# Minibinder design against a putative bacterial pterin-4-alpha-carbinolamine dehydratase

The starting design is a 92-residue minibinder that lays a sheet of strands against a putative bacterial pterin-4-alpha-carbinolamine dehydratase. All structures and outcomes here come from computation rather than experiment.

Target: MSKLSESEVAELLTALTDWELDPESGAIVRHLEFPTFADAIQFVNRVAQDADDHDHHPDIDIRYRRLKVALISHDVGGLTKRDSRMARLIDEQVRRSGM

Starting design: GYTLRVQTVPFRDKNGRARVLVKLRLRNKNGRSEPGVAQASRDPEDEKKNDDSKPLVAYIEIDLDGLSFLFRVTLTGRFRLISIELVSVRPQ

A model of the two together, with the target as the first chain:
């Protein structure tokens, strides 16, 4: 919805300890590695369902067992509460994967 | 052994005061890692005088492998990283 202020982004990054800011794009990014390619794809499928359910989709880069997951609200050119909500859902999926 | 990544994020808080968020991530040989965070700012008196000459220090504790690592992060008054020092390692 509305773009987060600098202060709100700092608070977001403090709470989302496994996410980092990409200063070039303004996205928040999480890097993941799974035991197998199949595990990585299964994780992506679970995230895809959450993304469809909430109508907010991360950018996902898949390199074998490694993922780069990025969140940004392209419509406002920055981070919104939709990004933080999706990040928390993704963190939950990571916990469910036993990582 | 261990590797350490650092990110600094300068920002203005809701009162317009300049601050820096410091994030660390400590990783062991097996790829397990843990984050730590802290914030720093200039003392209010120095800020009023526009004095950014004094260094800033933030302490960050990270628990990994049953150990507690205490890091001291030193920054310039303009929030540029000077050093990260491992102060102590203790059993959790």
């Amino acid at each position: 919805m509305s773009k987060l202020s600098e202060s709100e982004v700092a608070e977001l990054l403090t709470a989302l300890t496994d996410w980092e800011l990409d200063p070039e794009s303004g996205a928040i990014v999480r890097h993941l590695e799974f035991p197998t390619f199949a595990d990585a794809i299964q994780f992506v499928n679970r995230v895809a369902q959450d993304a469809d359910d909430h109508d907010h989709h991360p950018d996902i880069d898949i390199r074998y067992r490694r993922l780069k997951v990025a969140l940004i609200s392209h419509d406002v050119g920055g981070l919104t509460k939709r990004d933080s909500r999706m990040a928390r859902l993704i963190d939950e999926q990571v916990r469910r994967s036993g990582m | 052994g261990y590797t350490l990544r650092v990110q600094t994020v300068p920002f203005r808080d809701k009162n317009g005061r300049a601050r820096v968020l410091v994030k660390l991530r400590l990783r062991n040989k097996n790829g397990r890692s843990e984050p730590g965070v802290a914030q720093a700012s200039r003392d209010p008196e120095d800020e009023k005088k526009n004095d950014d000459s004094k260094p800033l220090v933030a302490y960050i504790e990270i628990d990994l492998d049953g150990l507690s690592f205490l890091f001291r992060v030193t920054l310039t008054g303009r929030f540029r990283l000077i050093s990260i020092e491992l102060v102590s390692v203790r059993p959790q």

The binder's V9, F11 and L21 rest on the target helix running from E6 to T14, and its R12 backbone hydrogen-bonds to E6. Along the adjoining target loop and strand, binder K23, R25 and Q7 hydrogen-bond to backbone atoms, and P35 sits against T17. Binder R5 and R25 form salt bridges with target E20 and D18, respectively.

## 1. Q7I

When Q7I is modeled, the complex is strongly destabilized. Q7, on the binder's first strand, lies against target L21 and hydrogen-bonds to its backbone. Isoleucine cannot make that side-chain bond, and the variant has no reliable pose. Q7 stays.

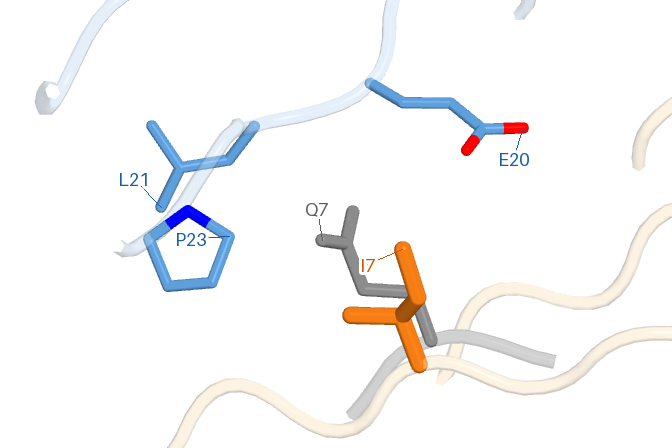
Q7I beside target E20, L21 and P23, with the old side chain gray, the new one orange and target residues blue. Each close-up shows one of several predicted models, with close polar atoms joined by dashes; only those that persist from model to model count as bonds in the text.

## 2. Q7W

Swapped into the running best, Q7W severely impairs predicted binding. Again no dependable pose emerges. Tryptophan has a hydrogen-bond donor, but its rigid ring probably cannot meet the target L21 backbone as glutamine's amide does.

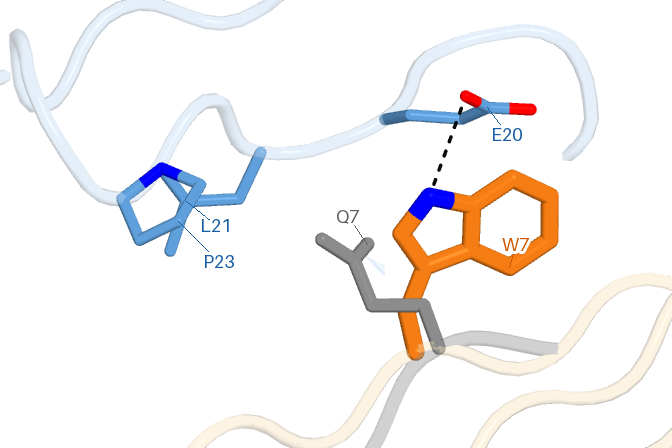
Q7W with target E20, L21 and P23.

## 3. P35S+V37N

The computed verdict on P35S+V37N is beneficial. On the third strand, P35 only rested against target T17, and V37 grazed target T14. S35 and N37 each lie against the same partner and hydrogen-bond to its backbone, while binder R25 gains a bond to the target D18 backbone. Small polar side chains seem to suit this helix end and loop, though the credit cannot be divided. Both are carried forward.

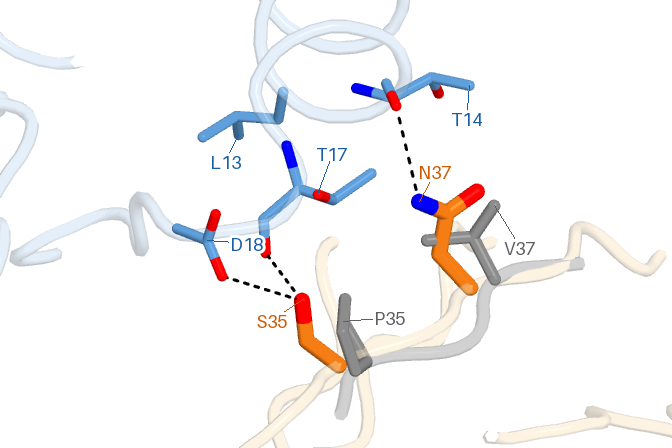
P35S+V37N with target L13, T14, T17 and D18.

## 4. R5K

Modeling R5K leaves the complex essentially unaffected. Lysine keeps the first strand's salt bridge to target E20, so either positive side chain appears to serve here. The running best retains R5.

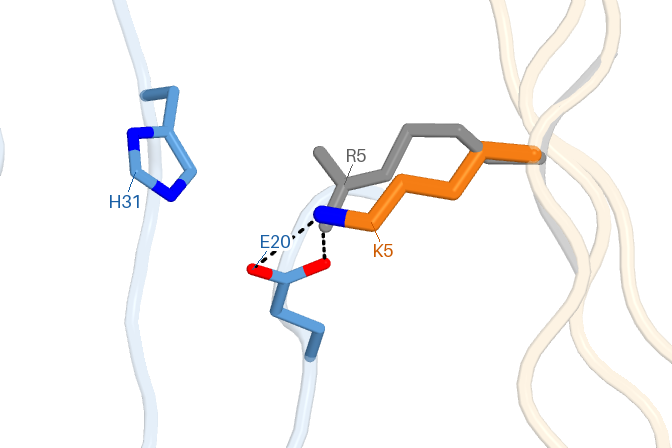
R5K with target E20 and H31.

## 5. N37D

In the running best, N37D sharply weakens predicted binding, leaving no trustworthy pose. N37 hydrogen-bonds to the target T14 backbone, probably by donating to its carbonyl. Aspartate is nearly the same shape, but would replace that donor with a negative charge. N37 stays.

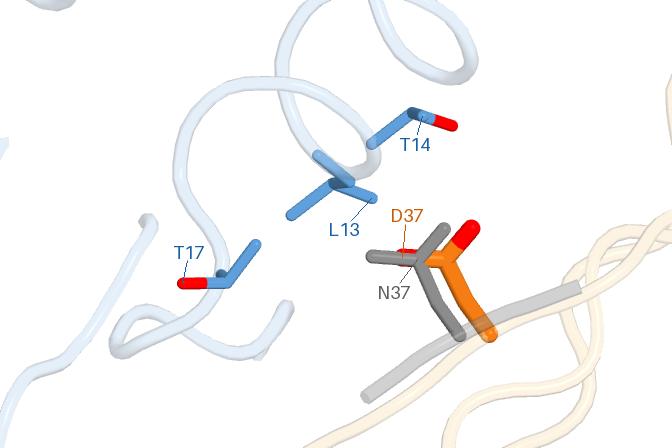
N37D with target L13, T14 and T17.

## 6. Q7Y

Q7Y is predicted to be highly detrimental. Glutamine here lies against target E20 and L21 and bonds to the L21 backbone, whereas the tyrosine variant cannot be placed reliably. As with isoleucine and tryptophan, losing a slim, flexible amide is the likely cause. Q7 stays.

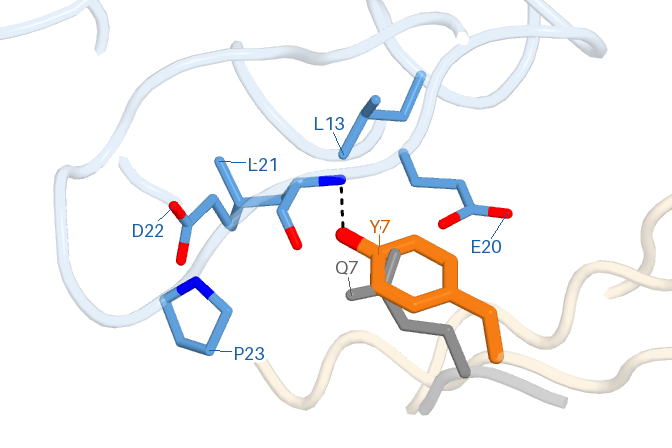
Q7Y with target L13, E20, L21, D22 and P23.

## 7. D13K+K14M

With D13K+K14M, the modeled complex is greatly destabilized. At the end of the first strand, K13 skims target S7 just as D13 did. In the following loop, M14 loses the faint touch K14 had on S7. Binder R25 also loses its bond to the target D18 backbone. These modest shifts do not explain so large a drop. Neither change is kept.

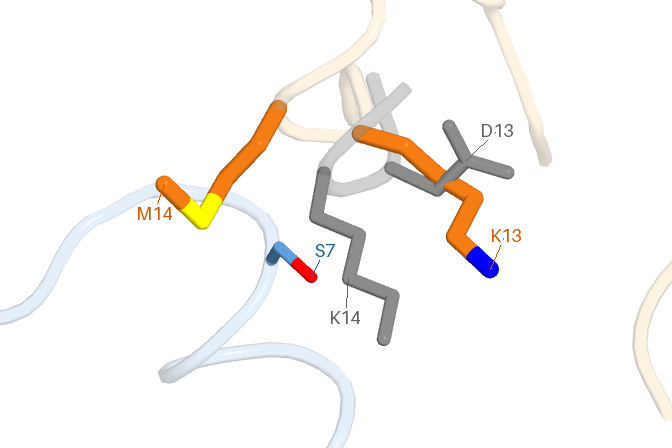
D13K+K14M with target S7.

## 8. D13A+K23R

Introducing D13A+K23R badly impairs predicted binding and leaves the pose uncertain. D13 only brushes target S7, but K23, on the second strand, hydrogen-bonds to the backbone of target L13 and W19. Arginine's broad, flat tip may not fit where lysine's compact one does. However, round 7 also replaced D13 and fared badly, so either change could be responsible. Both are dropped.

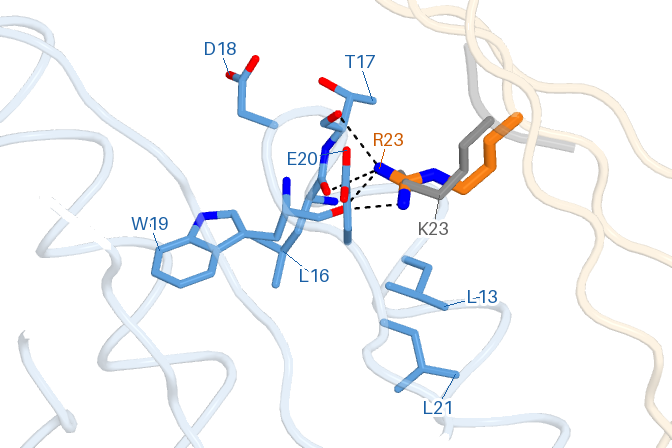
K23R with target L13 and the stretch from L16 to L21.

## 9. V9I+E34R

V9I+E34R comes out as beneficial in the model. On the first strand, V9 lay against target L13, and the longer I9 meets target L21 instead. On the third, E34 had no lasting contact, while R34 hydrogen-bonds to the target M99 backbone.

Nearby, binder R25 leaves target D18 for a salt bridge with E20 and contact with H31, binder R27 pairs with target E33, and binder S35 loses its bond to T17. Replacing an acid with a base plausibly suits this acidic surface, but neither change is tested alone. Both are carried forward.

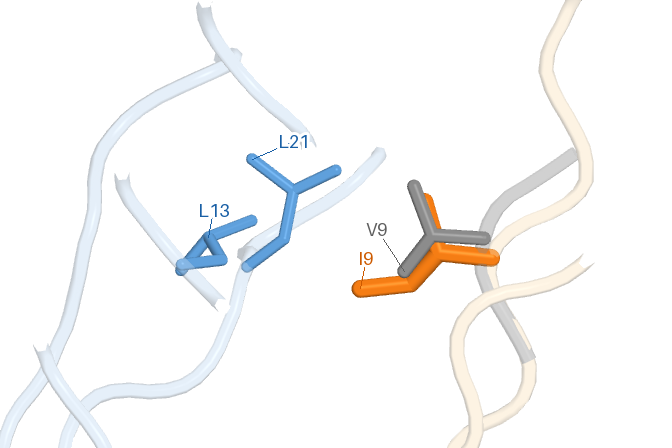
V9I with target L13 and L21.

## 10. F11M

When F11M is modeled, the complex is about as stable as before. The first-strand ring covers target E6, S7 and A10, whereas methionine reaches only A10. Binder R12 loses its backbone bond to E6, binder L21 shifts from A10 to T14, and binder N37 no longer lies against T14. The contacts do not show why these losses cost so little. F11 stays.

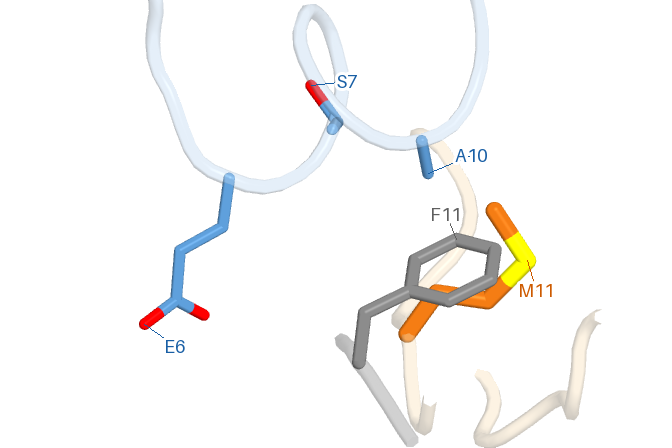
F11M with target E6, S7 and A10.

## 11. R27H+S35R

Placed in the running best, R27H+S35R greatly reduces predicted binding, and no credible pose remains. Histidine, shorter and mostly neutral, is unlikely to keep the second-strand salt bridge from R27 to target E33. Arginine may also crowd target T17 and D18, where S35 nestles and bonds to D18 through its own backbone. Neither is kept.

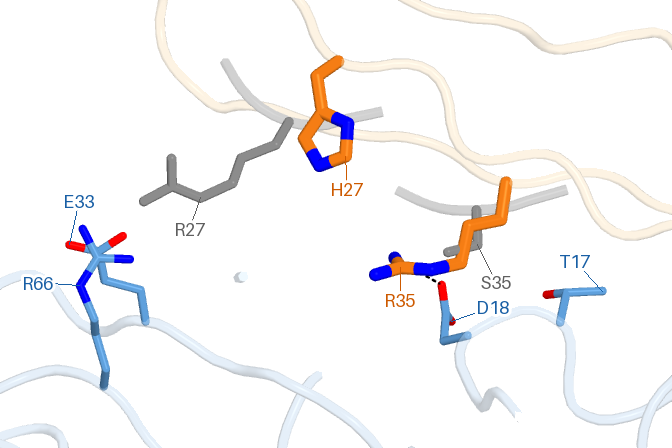
R27H+S35R with target T17, D18, E33 and R66.

## 12. R25D+R27L

The predicted effect of R25D+R27L is strongly detrimental. R25 paired with target E20 and lay against H31, but D25 puts a negative charge beside E20. L27 gives up the salt bridge to target E33. Binder K23 also loses a bond to T17, and binder S35 its hold on D18. Stripping positive charge from the second strand, opposite target glutamates, probably explains the drop. Both arginines stay.

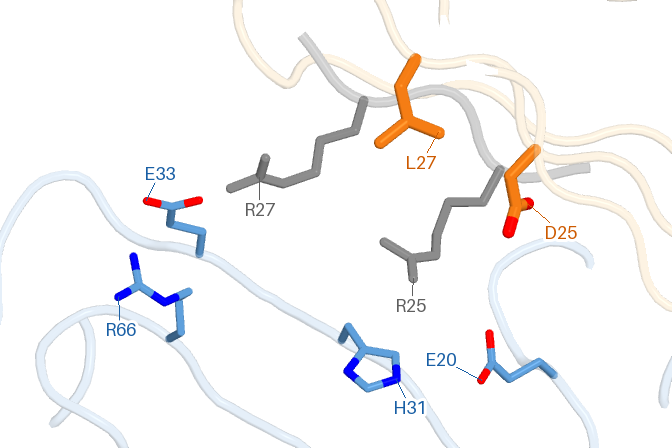
R25D+R27L with target E20, H31, E33 and R66.

## 13. R5K

Modeled in the present running best, R5K stabilizes the complex. R5 now has no persistent contact, and K5 only just reaches target E20, too little to explain the gain. The same change was neutral in round 4, so its value seems to depend on the surrounding sequence. K5 is carried forward.

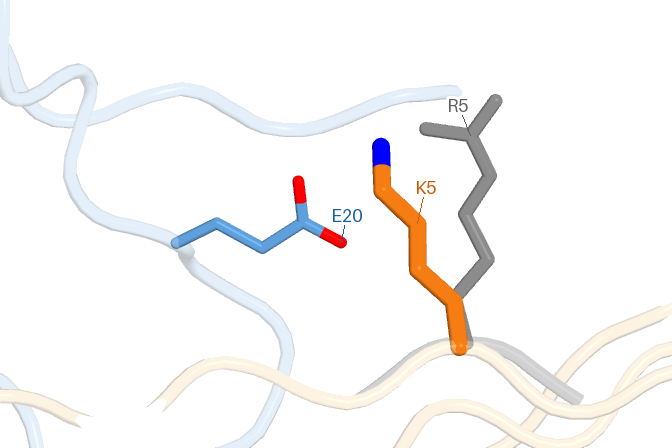
R5K with target E20.

## 14. R32Y

Swapped into the running best, R32Y boosts predicted binding. The third-strand arginine made no stable contact, whereas tyrosine settles against target E33 and M99. The binder's N30 backbone also gains a bond to target R65. The ring's broad surface appears to extend the interface, enough to outweigh binder R34 nearing the like-charged target R30 and binder S35 leaving T17. Y32 is carried forward.

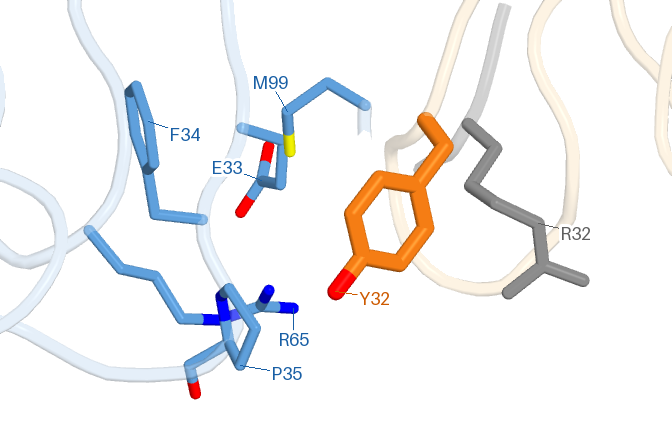
R32Y with target E33, F34, P35, R65 and M99.

## 15. N28D+S35A

The computed verdict on N28D+S35A is detrimental. Second-strand position 28 stays clear of the target with either residue. A35 rests on target T17, giving up the contact and backbone bond S35 had with D18. Binder R25 swings from E20 and H31 to D18, and binder K23 leaves E20. This rearrangement may be the cost, though an added acid facing an acidic target could contribute. Neither is kept.

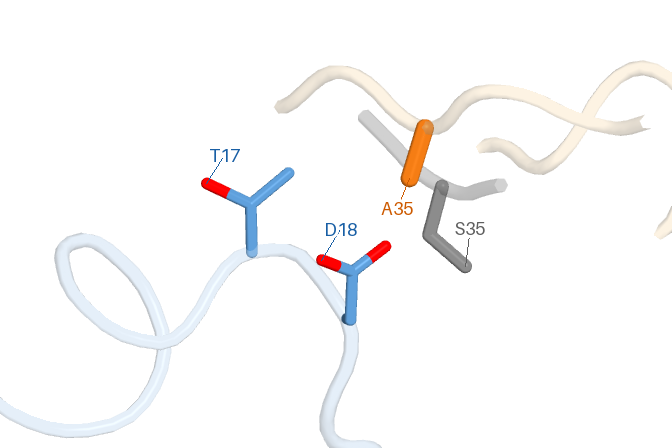
S35A with target T17 and D18.

## 16. K14R+R25Y

When K14R+R25Y is modeled, the complex is heavily destabilized. Loop residue K14 grazed target S7 and E11, and R14 forms a salt bridge with E11. Y25 bonds to the target W19 backbone and lies against E20, but lacks R25's salt bridge to E20 and contact with H31.

Binder K23 and S35 gain hydrogen bonds, yet K23 leaves E20, Y32 leaves E33, and N30 loses its bond to R65. As in round 12, losing the positive charge at binder position 25 is a plausible, though not isolated, cause. Both changes are dropped.

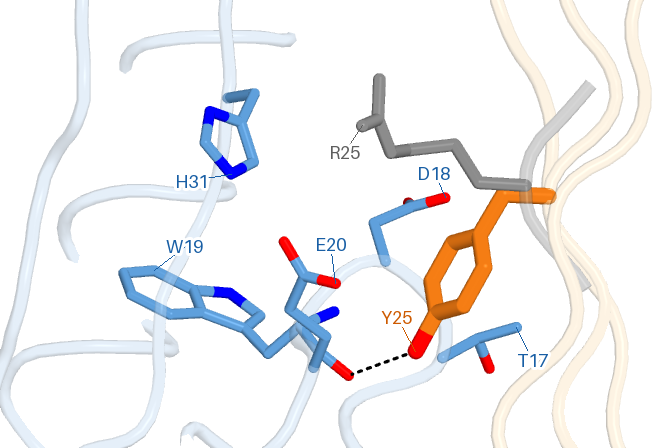
R25Y with target T17, D18, W19, E20 and H31.

## What the predictions favor

The best design is the one from round 14, carrying R5K+V9I+R32Y+E34R+P35S+V37N. It is predicted to bind far better than the start, with a confidently modeled interface.

Final design: GYTLKVQTIPFRDKNGRARVLVKLRLRNKNGYSRSGNAQASRDPEDEKKNDDSKPLVAYIEIDLDGLSFLFRVTLTGRFRLISIELVSVRPQ

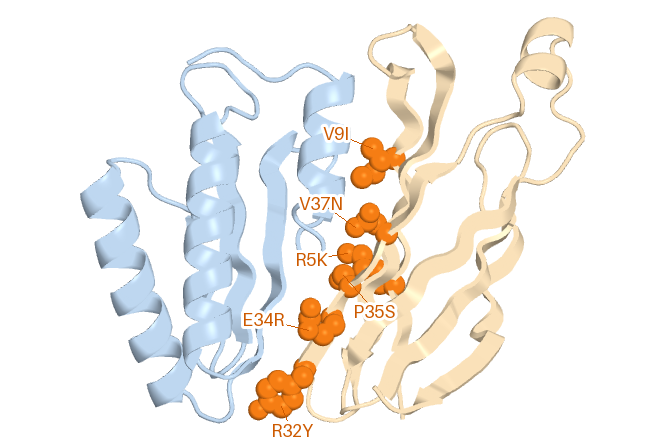
The whole final complex, with the target pale blue, the binder pale orange and side chains that differ from the start as orange spheres.

The predictions favor polar side chains that reach the target's exposed backbone: binder Q7 at target L21, N37 at T14, and K23 at L13, T17 and W19. The evidence is clearest for Q7 and N37, whose replacements are tested singly. A small serine at binder position 35 suits target D18.

They also favor positive charge opposite the target's acids. In the final model, binder K5 and R25 pair with target E20, and binder R34 with D18. Binder R27 seems worth keeping, although its bridge to target E33 is absent from that model.

Nonpolar contacts complete the interface, with binder I9 on target L21, binder L21 on target L13, binder F11 on target E6 and A10, and binder Y32 on target E33 and M99. Methionine is tolerated at binder position 11.

The changes to avoid are branched or aromatic residues at binder position 7 and an acid at 37. With less certainty, since these come only in pairs, the predictions also disfavor replacing binder D13, K23 or S35, or removing the positive charge at 25 or 27.